The target is a WH1 domain-containing protein from Digenea.

Target sequence: MIVFFLLYSELPIFTCQAHVFTINPQTKKSWIPSSSKAVDVNFFYDSNKHCYRIISVEDSSGSKKVIINSTLTEKMTFKKTSQKFGQWADSKTGGVHGLGFSSEADLTMFINQFKQCVDSMKTQIQPEANSPSGIRVPVSFFVF

Starting binder sequence: QSLEEREKEAKKIIKEFKESGGKLSKPTFVPHLGFFMKNLLDDEKKRQLREYLENNQYLEAADFILKQ

The two are predicted to dock like this:
């Protein structure tokens, strides 16, 4: 009964299945499997930090391994590199996450969710902004 | 923007999601559910909301919030 399970404290948005990879840090041109099989890849909304997260945990032999813990930013993009594969860079983790999908439709849904999360961060209104005369201020104005 | 104004804004967006039959994107409307989760719901209501979302019952989640 440990409260460190972030997945259960956050609001789920979207889940899909994918094989997860990370870029080889030495070559920066080849992929290393992060998961042993297709796993859940989840979008969550962090209601405390007002941001979106992509999280994946692989459960093997009763042991849980965090495969992805990526906080999305406004400047991130997801790159489709083949019909069933795409990637994004996360400078805070220093890596590149790659996802292999079982279908092109699944990849398309992931791309759409990723883009929608990024776009939604640009339209949120926060009351702490020194906004003159009722003009709406993009969420990025609250950068600390 | 007052808490009351933010609540009215959140309900407006959640109502739009419900009335469209779920056509408003989940990333657009879910932060407004997060507002209720953080600011307005007690622990039992938080658990119910999370259960709806974990079961992909997004229209039910919206209806639940609009009755609060």
């Amino acid at each position: 009964m440990i409260v460190f399970f972030l997945l259960y404290s956050e609001l789920p948005i979207f889940t899909c299945q994918a094989h997860v990879f990370t870029i080889n840090p030495q070559t920066k041109k080849s992929w290393i499997p992060s998961s042993s099989k297709a796993v859940d890849v989840n979008f969550f909304y962090d209601s405390n930090k007002h941001c979106y997260r992509i999280i994946s945990v692989e459960d093997s032999s009763g042991s849980k391994k965090v495969i992805i813990n990526s906080t999305l930013t406004e400047k991130m993009t997801f790159k489709k590199t083949s019909q069933k594969f795409g990637q994004w860079a996360d400078s805070k983790t220093g890596g590149v996450h790659g996802l292999g999908f079982s279908s092109e439709a699944d990849l398309t849904m992931f791309i759409n969710q990723f883009k929608q999360c990024v776009d939604s961060m640009k339209t949120q209104i926060q009351p702490e902004a020194n906004s003159p005369s009722g003009i709406r201020v993009p969420v990025s104005f609250f950068v600390f | 923007q007052s808490l009351e104004e933010r609540e009215k804004e959140a309900k407006k967006i959640i109502k739009e999601f419900k009335e469209s039959g779920g056509k408003l994107s989940k990333p657009t409307f879910v932060p407004h559910l997060g507002f209720f989760m953080k600011n307005l719901l007690d622990d039992e209501k938080k658990r119910q909301l999370r259960e709806y979302l974990e079961n992909n019952q997004y229209l039910e989640a919206a209806d639940f919030i609009l009755k609060q």

All structures here are modelled, so every effect on binding is a prediction rather than a measurement.

How does G34L affect the bound state? Gly34, in the binder's second helix, only grazes the target's Leu11.

Result: The bound state is predicted to be greatly destabilised, with no reliable pose. Glycine probably lets this helix lie close to the target, leaving too little room for leucine.

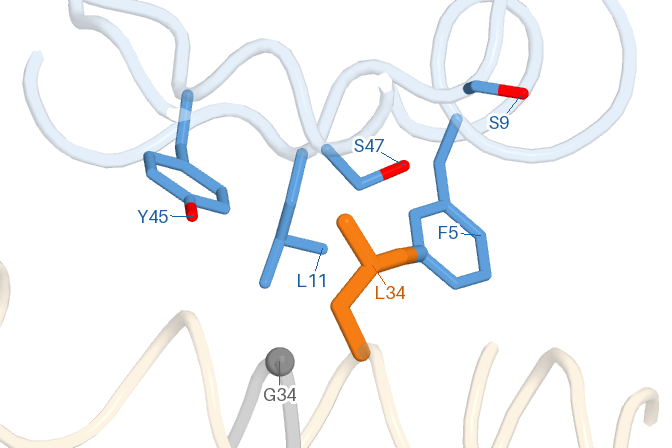
G34L near target Leu11, Tyr45 and Ser47, with the old side chain gray, the new one orange and target residues blue. The close-ups each come from a single predicted structure, whose polar contacts are dashed; a bond that most other predictions lack is treated as absent in the text.

Is T28G worth pursuing for binding? Thr28, early in the same helix, lightly touches the target's Ser120.

Result: No, predicted binding is far worse, and the variant has no convincing placement. So small a contact hardly explains this, though glycine's flexibility may loosen the helix.

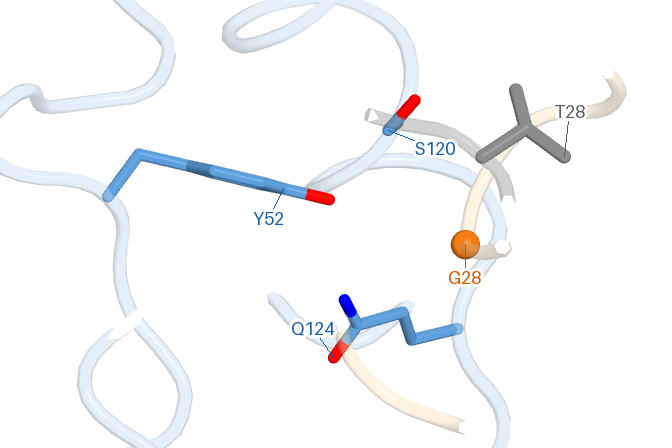
T28G laid onto the earlier pose, near target Tyr52, Ser120 and Gln124.

Does P31I raise, lower or preserve binding? The binder's Pro31, also in the second helix, rests against the target's Tyr45.

Result: It lowers predicted binding sharply, leaving the pose uncertain. Isoleucine branches right beside the backbone and may fit poorly where the compact proline ring sat.

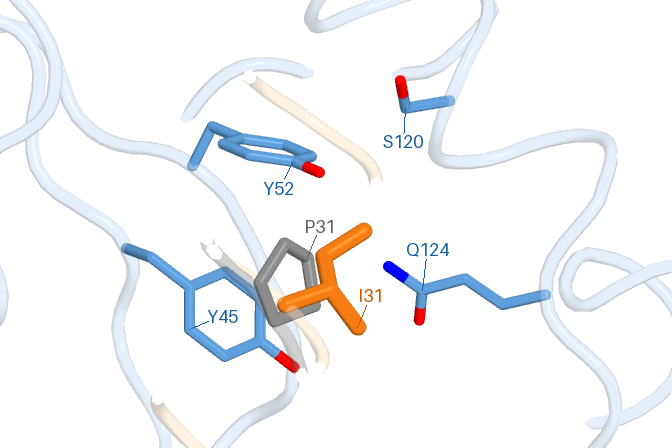
P31I laid onto the earlier pose, near target Tyr45, Tyr52 and Ser120.

Do L33N and L53M together make a better, worse or equivalent binder? The binder's Leu33 brushes the target's Leu11, while Leu53, in the third helix, packs against it.

Result: A much worse binder is predicted, with no dependable pose. Polar asparagine could disturb this greasy cluster, or flexible methionine could fill it less well; the variant cannot separate the two.

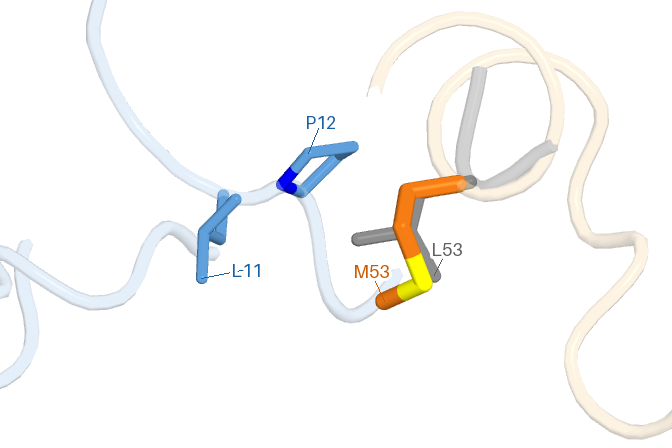
L53M laid onto the earlier pose, beside target Leu11 and Pro12.

What does P27V do to the bound state? The binder's Pro27, near the start of the second helix, packs against the target's Ile13, Tyr52, Gln116 and Cys117, and its backbone hydrogen-bonds to Tyr52.

Result: The bound state is predicted to be much more stable, and this becomes the best design so far. The pose shifts, with Val27 keeping all those contacts except Ile13. The binder's Ser25 trades packing for a hydrogen bond to target Gln116, its Lys26 bonds to the target's Ile13 backbone, and its Lys46 meets target Tyr8. Valine probably suits this largely nonpolar pocket while letting its neighbours settle more favorably.

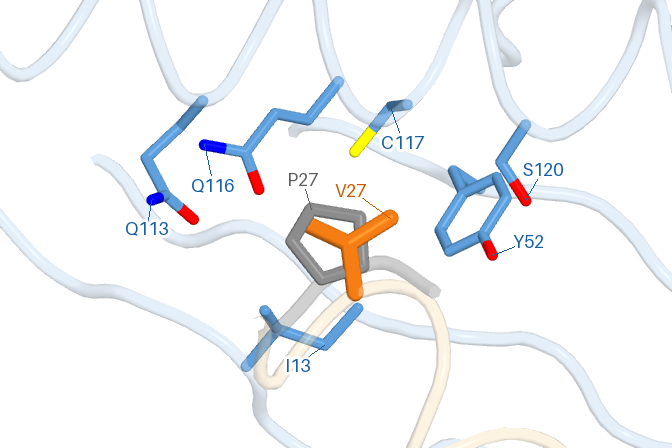
P27V among target Ile13, Tyr52, Gln116 and Cys117.

Is the variant with K38E and E54Q worth pursuing? The binder's Lys38, in the second helix, packs and forms a salt bridge with the target's Glu128. Its Glu54, in the third, just reaches target Pro12.

Result: No, it is expected to bind far worse. In a shifted pose, Glu38 packs and hydrogen-bonds with target Ser47, Gln54 still only skims Pro12, and the binder's Lys26 loses its hydrogen bond. Reversing the charge that paired with Glu128 is a plausible cause, but neither change is tested alone.

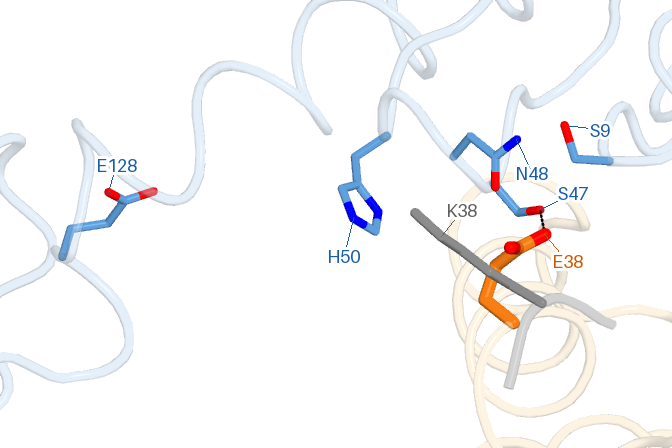
K38E near target Ser47, Asn48 and Glu128.

Do M37Y and E54F raise, lower or preserve binding? In the best design so far, the binder's Met37, in the second helix, lies against target Tyr8, and its Glu54 hardly touches target Pro12.

Result: They raise predicted binding greatly, and both are carried forward. Tyr37 packs against the target's Tyr8, Ser9 and Leu11 and hydrogen-bonds to the Tyr8 backbone. Phe54 nestles among target Val3, Leu6, Pro12 and Phe44, a hydrophobic patch better suited to a ring than a charge. The pose moves, costing the hydrogen bonds from binder residues 26 and 27. The extra buried surface probably outweighs that loss, though the credit belongs to the pair.

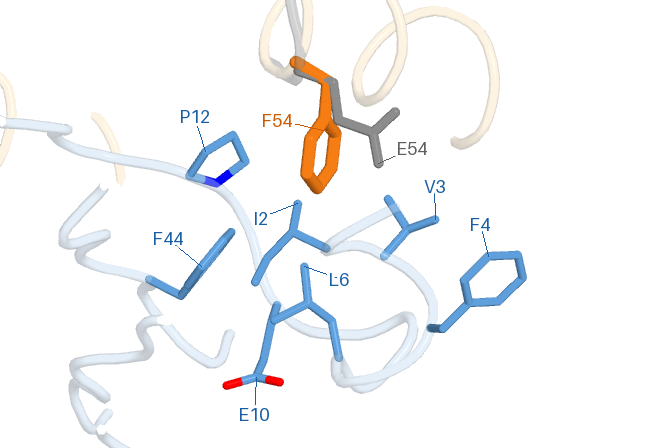
E54F beside target Val3, Leu6, Pro12 and Phe44.

Does P31K make a better, worse or equivalent binder? The binder's Pro31 still sits against the target's Tyr45.

Result: A better binder is predicted, and Lys31 is kept. It holds the Tyr45 contact and hydrogen-bonds to both the side chain and backbone of target Ser120. Elsewhere, the binder's Tyr58 gains a bond to the target's Ile13 backbone, while its Lys26 and Lys46 lose packing. The new bonds may help, as may replacing proline with a helix-friendly residue that lacks isoleucine's awkward branch.

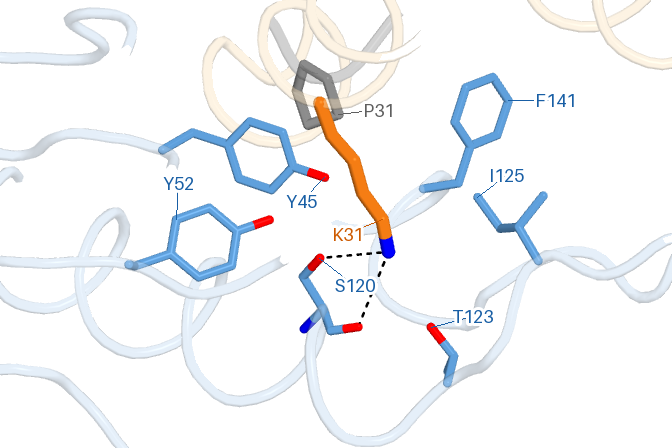
P31K near target Tyr45, Tyr52 and Ser120.

How would you characterise the effect of K31S on the bound state? It shortens the binder side chain that packs on target Tyr45 and bonds to Ser120.

Result: The modelled bound state is about as stable, and Lys31 stays. The pose shifts, and serine keeps the Tyr45 contact without the Ser120 bonds. Those bonds therefore seem dispensable, and lysine's advantage may lie more in replacing proline.

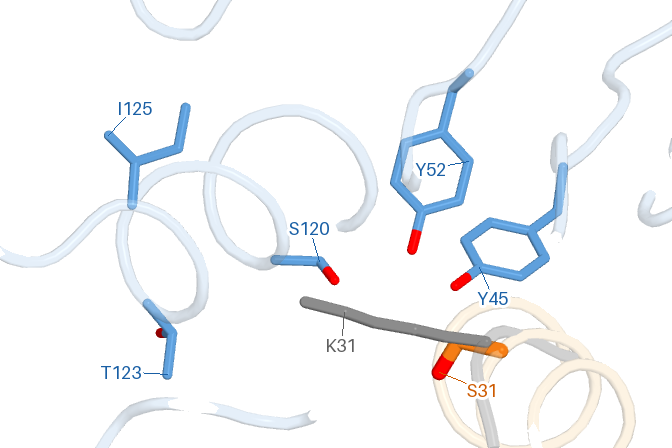
K31S near target Tyr45 and Ser120.

Is L24V worth pursuing? Leu24, in the binder loop before the second helix, makes no lasting contact with the target.

Result: Not for binding, which is predicted to be essentially unchanged. Valine also stays clear of the target, and although the binder's Lys26 regains packing on target Ile13, the change is not kept.

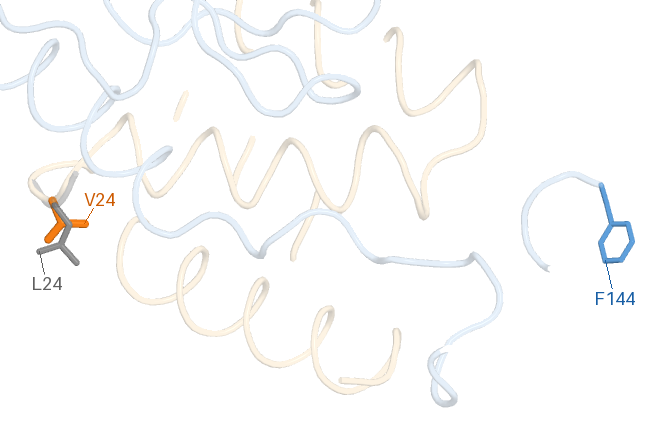
L24V with target Phe144.

Do K31I and G34H raise, lower or preserve binding? The binder's Lys31 engages target Tyr45 and Ser120, while its Gly34 lightly touches target Leu11, Tyr45 and Ser47.

Result: They lower predicted binding steeply. Ile31 merely grazes target Tyr52, His34 presses on target Leu11, and the shifted binder loses Lys38's packing against target Ser47 and Asn48. Either change could be responsible, since isoleucine at 31 and bulk at 34 each fared badly in the starting design.

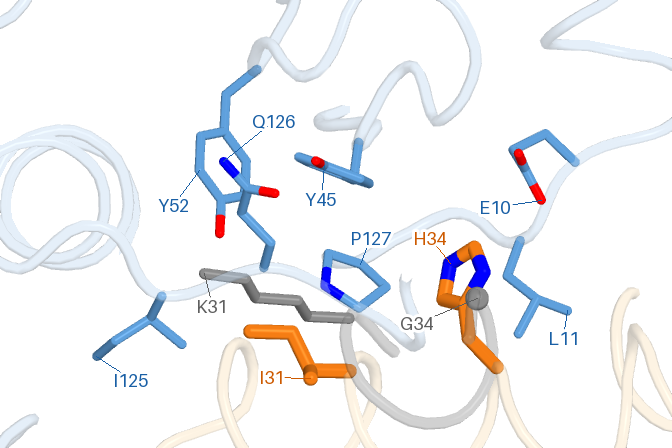
K31I and G34H near target Leu11, Tyr45 and Tyr52.

With R6M and K31F, is the binder better, worse or equivalent? Arg6, in the binder's first helix, brushes target Ile125, and its Lys31 contacts target Tyr45 and Ser120.

Result: It is predicted to be far worse, with no trustworthy pose. Both changes replace a positive charge with a hydrophobic group, but this variant alone cannot show which matters.

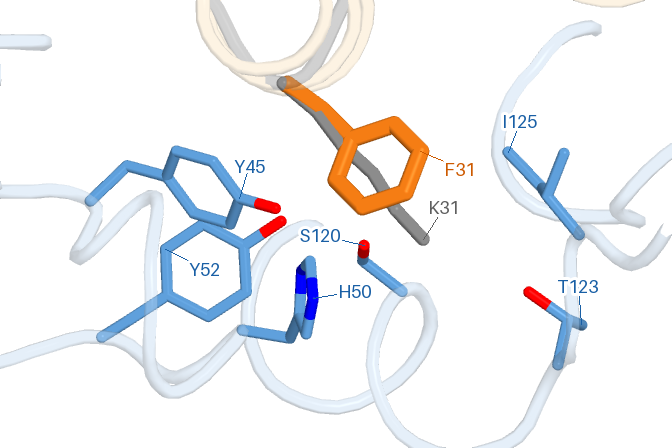
K31F laid onto the earlier pose, near target Tyr45, His50 and Ser120.

What is the impact of I13L on the bound state? The binder's own Ile13, in the first helix, makes glancing contact with the target's Phe141.

Result: The predicted bound state is effectively unaltered, and the change is set aside. Leucine has no consistent target contact, suggesting that the touch on Phe141 contributes little.

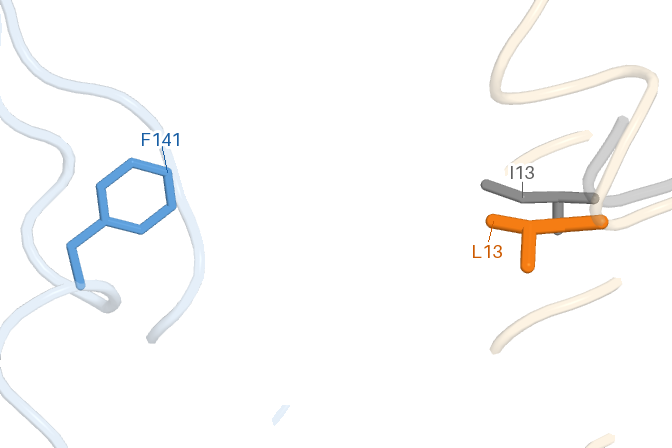
The binder's I13L with target Phe141.

Is the variant with K26I and V30N worth pursuing? In the binder's second helix, Lys26 skims the target's Ile13 and Gln113, and Val30 packs on the target's Leu11 and Ile13.

Result: No, it is expected to bind far worse and finds no reliable pose. Putting a polar amide against two hydrophobic side chains makes V30N the likelier cause, though K26I may contribute.

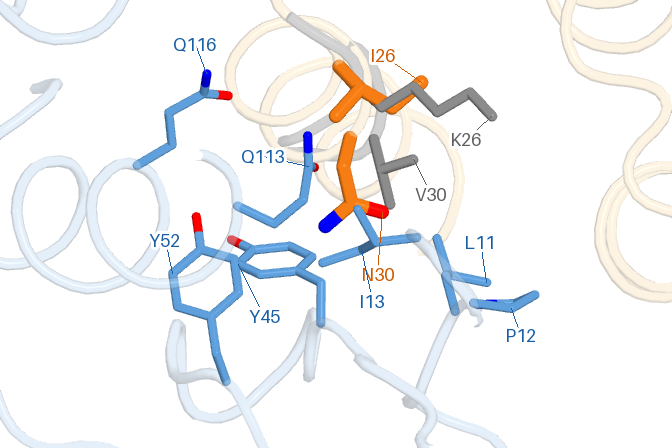
K26I and V30N laid onto the earlier pose, near target Leu11, Ile13 and Gln113.

Does K26M raise, lower or preserve binding? The binder's Lys26 sits at the edge of the interface, just touching target Ile13 and Gln113.

Result: It preserves predicted binding and is not adopted. Methionine packs on the target's Ile13, but the binder's Tyr58 loses its bond to that residue's backbone, so gain and loss may cancel. The charge at 26 appears unnecessary.

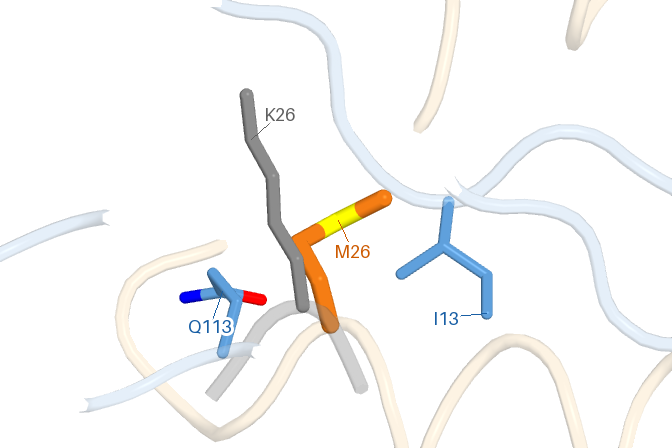
K26M beside target Ile13 and Gln113.

Does Q1M give a better, worse or equivalent binder? Gln1, at the binder's tip, lies against target Ile135.

Result: An equivalent binder is predicted, so Gln1 remains. Methionine makes no steady contact, while the binder's Lys46 returns to target Tyr8. A contact between a chain end and a loop is probably too mobile to matter much.

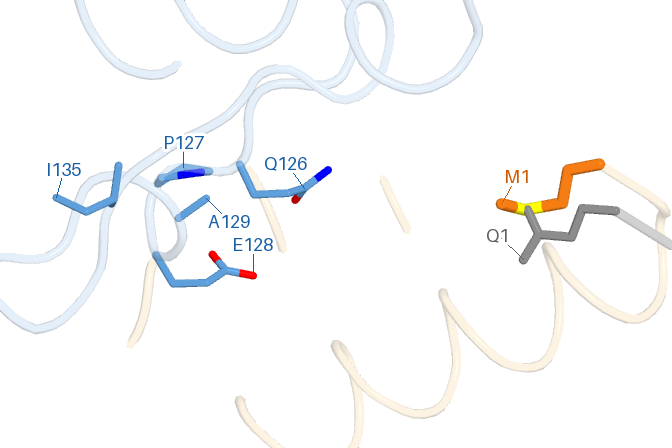
Q1M near target Glu128 and Ile135.

How does K31F alone affect the bound state? It replaces the binder's Lys31, the partner of target Tyr45 and Ser120, while leaving Arg6 in place.

Result: The bound state is predicted to be about as stable, and lysine is retained. Phenylalanine packs against target Tyr45, His50 and Gln124, and the binder's Arg47 and Arg50 gain hydrogen bonds to target Tyr8 and Leu7, respectively. Position 31 evidently has room for a ring, so the earlier loss with R6M points to that change or to the combination.

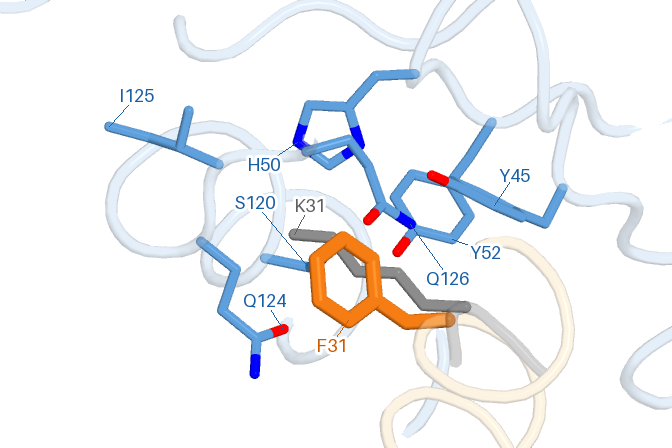
K31F among target Tyr45, His50 and Gln124.

Is R6Q worth pursuing? The binder's Arg6 has only a faint contact with target Ile125.

Result: Not for binding, as the prediction hardly moves, and Arg6 stays. Glutamine has no lasting target contact, and the binder's Lys46 again meets target Tyr8. The positive charge seems dispensable, and the contacts do not explain why the variant containing R6M fared so poorly.

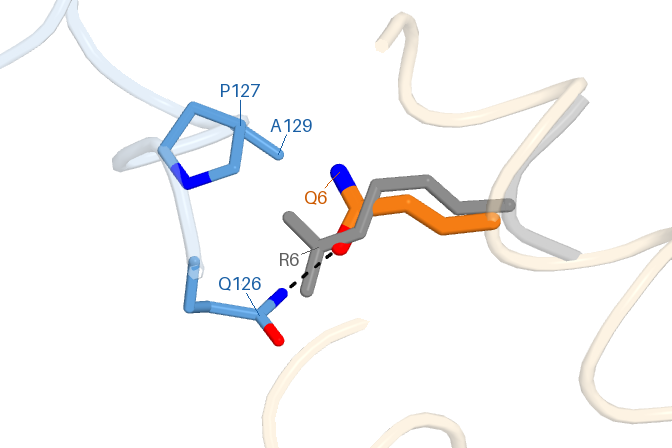
R6Q near target Gln126, Pro127 and Ala129, with the old binder laid onto the new pose.

The best design overall carries P27V, P31K, M37Y and E54F. It is predicted to bind far better than the starting design, with a confidently modelled interface.

Final binder sequence: QSLEEREKEAKKIIKEFKESGGKLSKVTFVKHLGFFYKNLLDDEKKRQLREYLFNNQYLEAADFILKQ

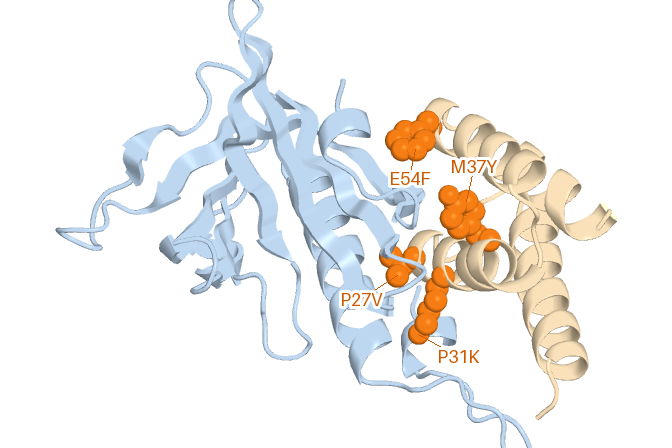
The final complex, with the target pale blue, the binder pale orange and side chains that differ from the start as orange spheres.

The predictions favor a hydrophobic interface built on the binder's second and third helices. Valine suits position 27, against target Tyr52, Gln116 and Cys117. Nonpolar residues at 30 and 53 cover the target's Leu11, Pro12 and Ile13. Aromatics at 37 and 54, favored as a pair, extend the contact to target Tyr8 and the Leu6, Pro12 and Phe44 patch. Around these, the binder's Ser25 hydrogen-bonds to target Gln116, and its Arg50 and Tyr58 to the target backbone.

Binder position 31, facing target Tyr45, accepts lysine, serine or phenylalanine, while proline is less favored and isoleucine appears only in poor variants. The predictions argue against bulk in place of Gly34 and against glycine at 28. On weaker evidence from paired changes, they also discourage asparagine at 30 or 33, glutamate at 38 and methionine at 6. The single changes tried at positions 1, 13, 24 and 26 leave predicted binding much the same.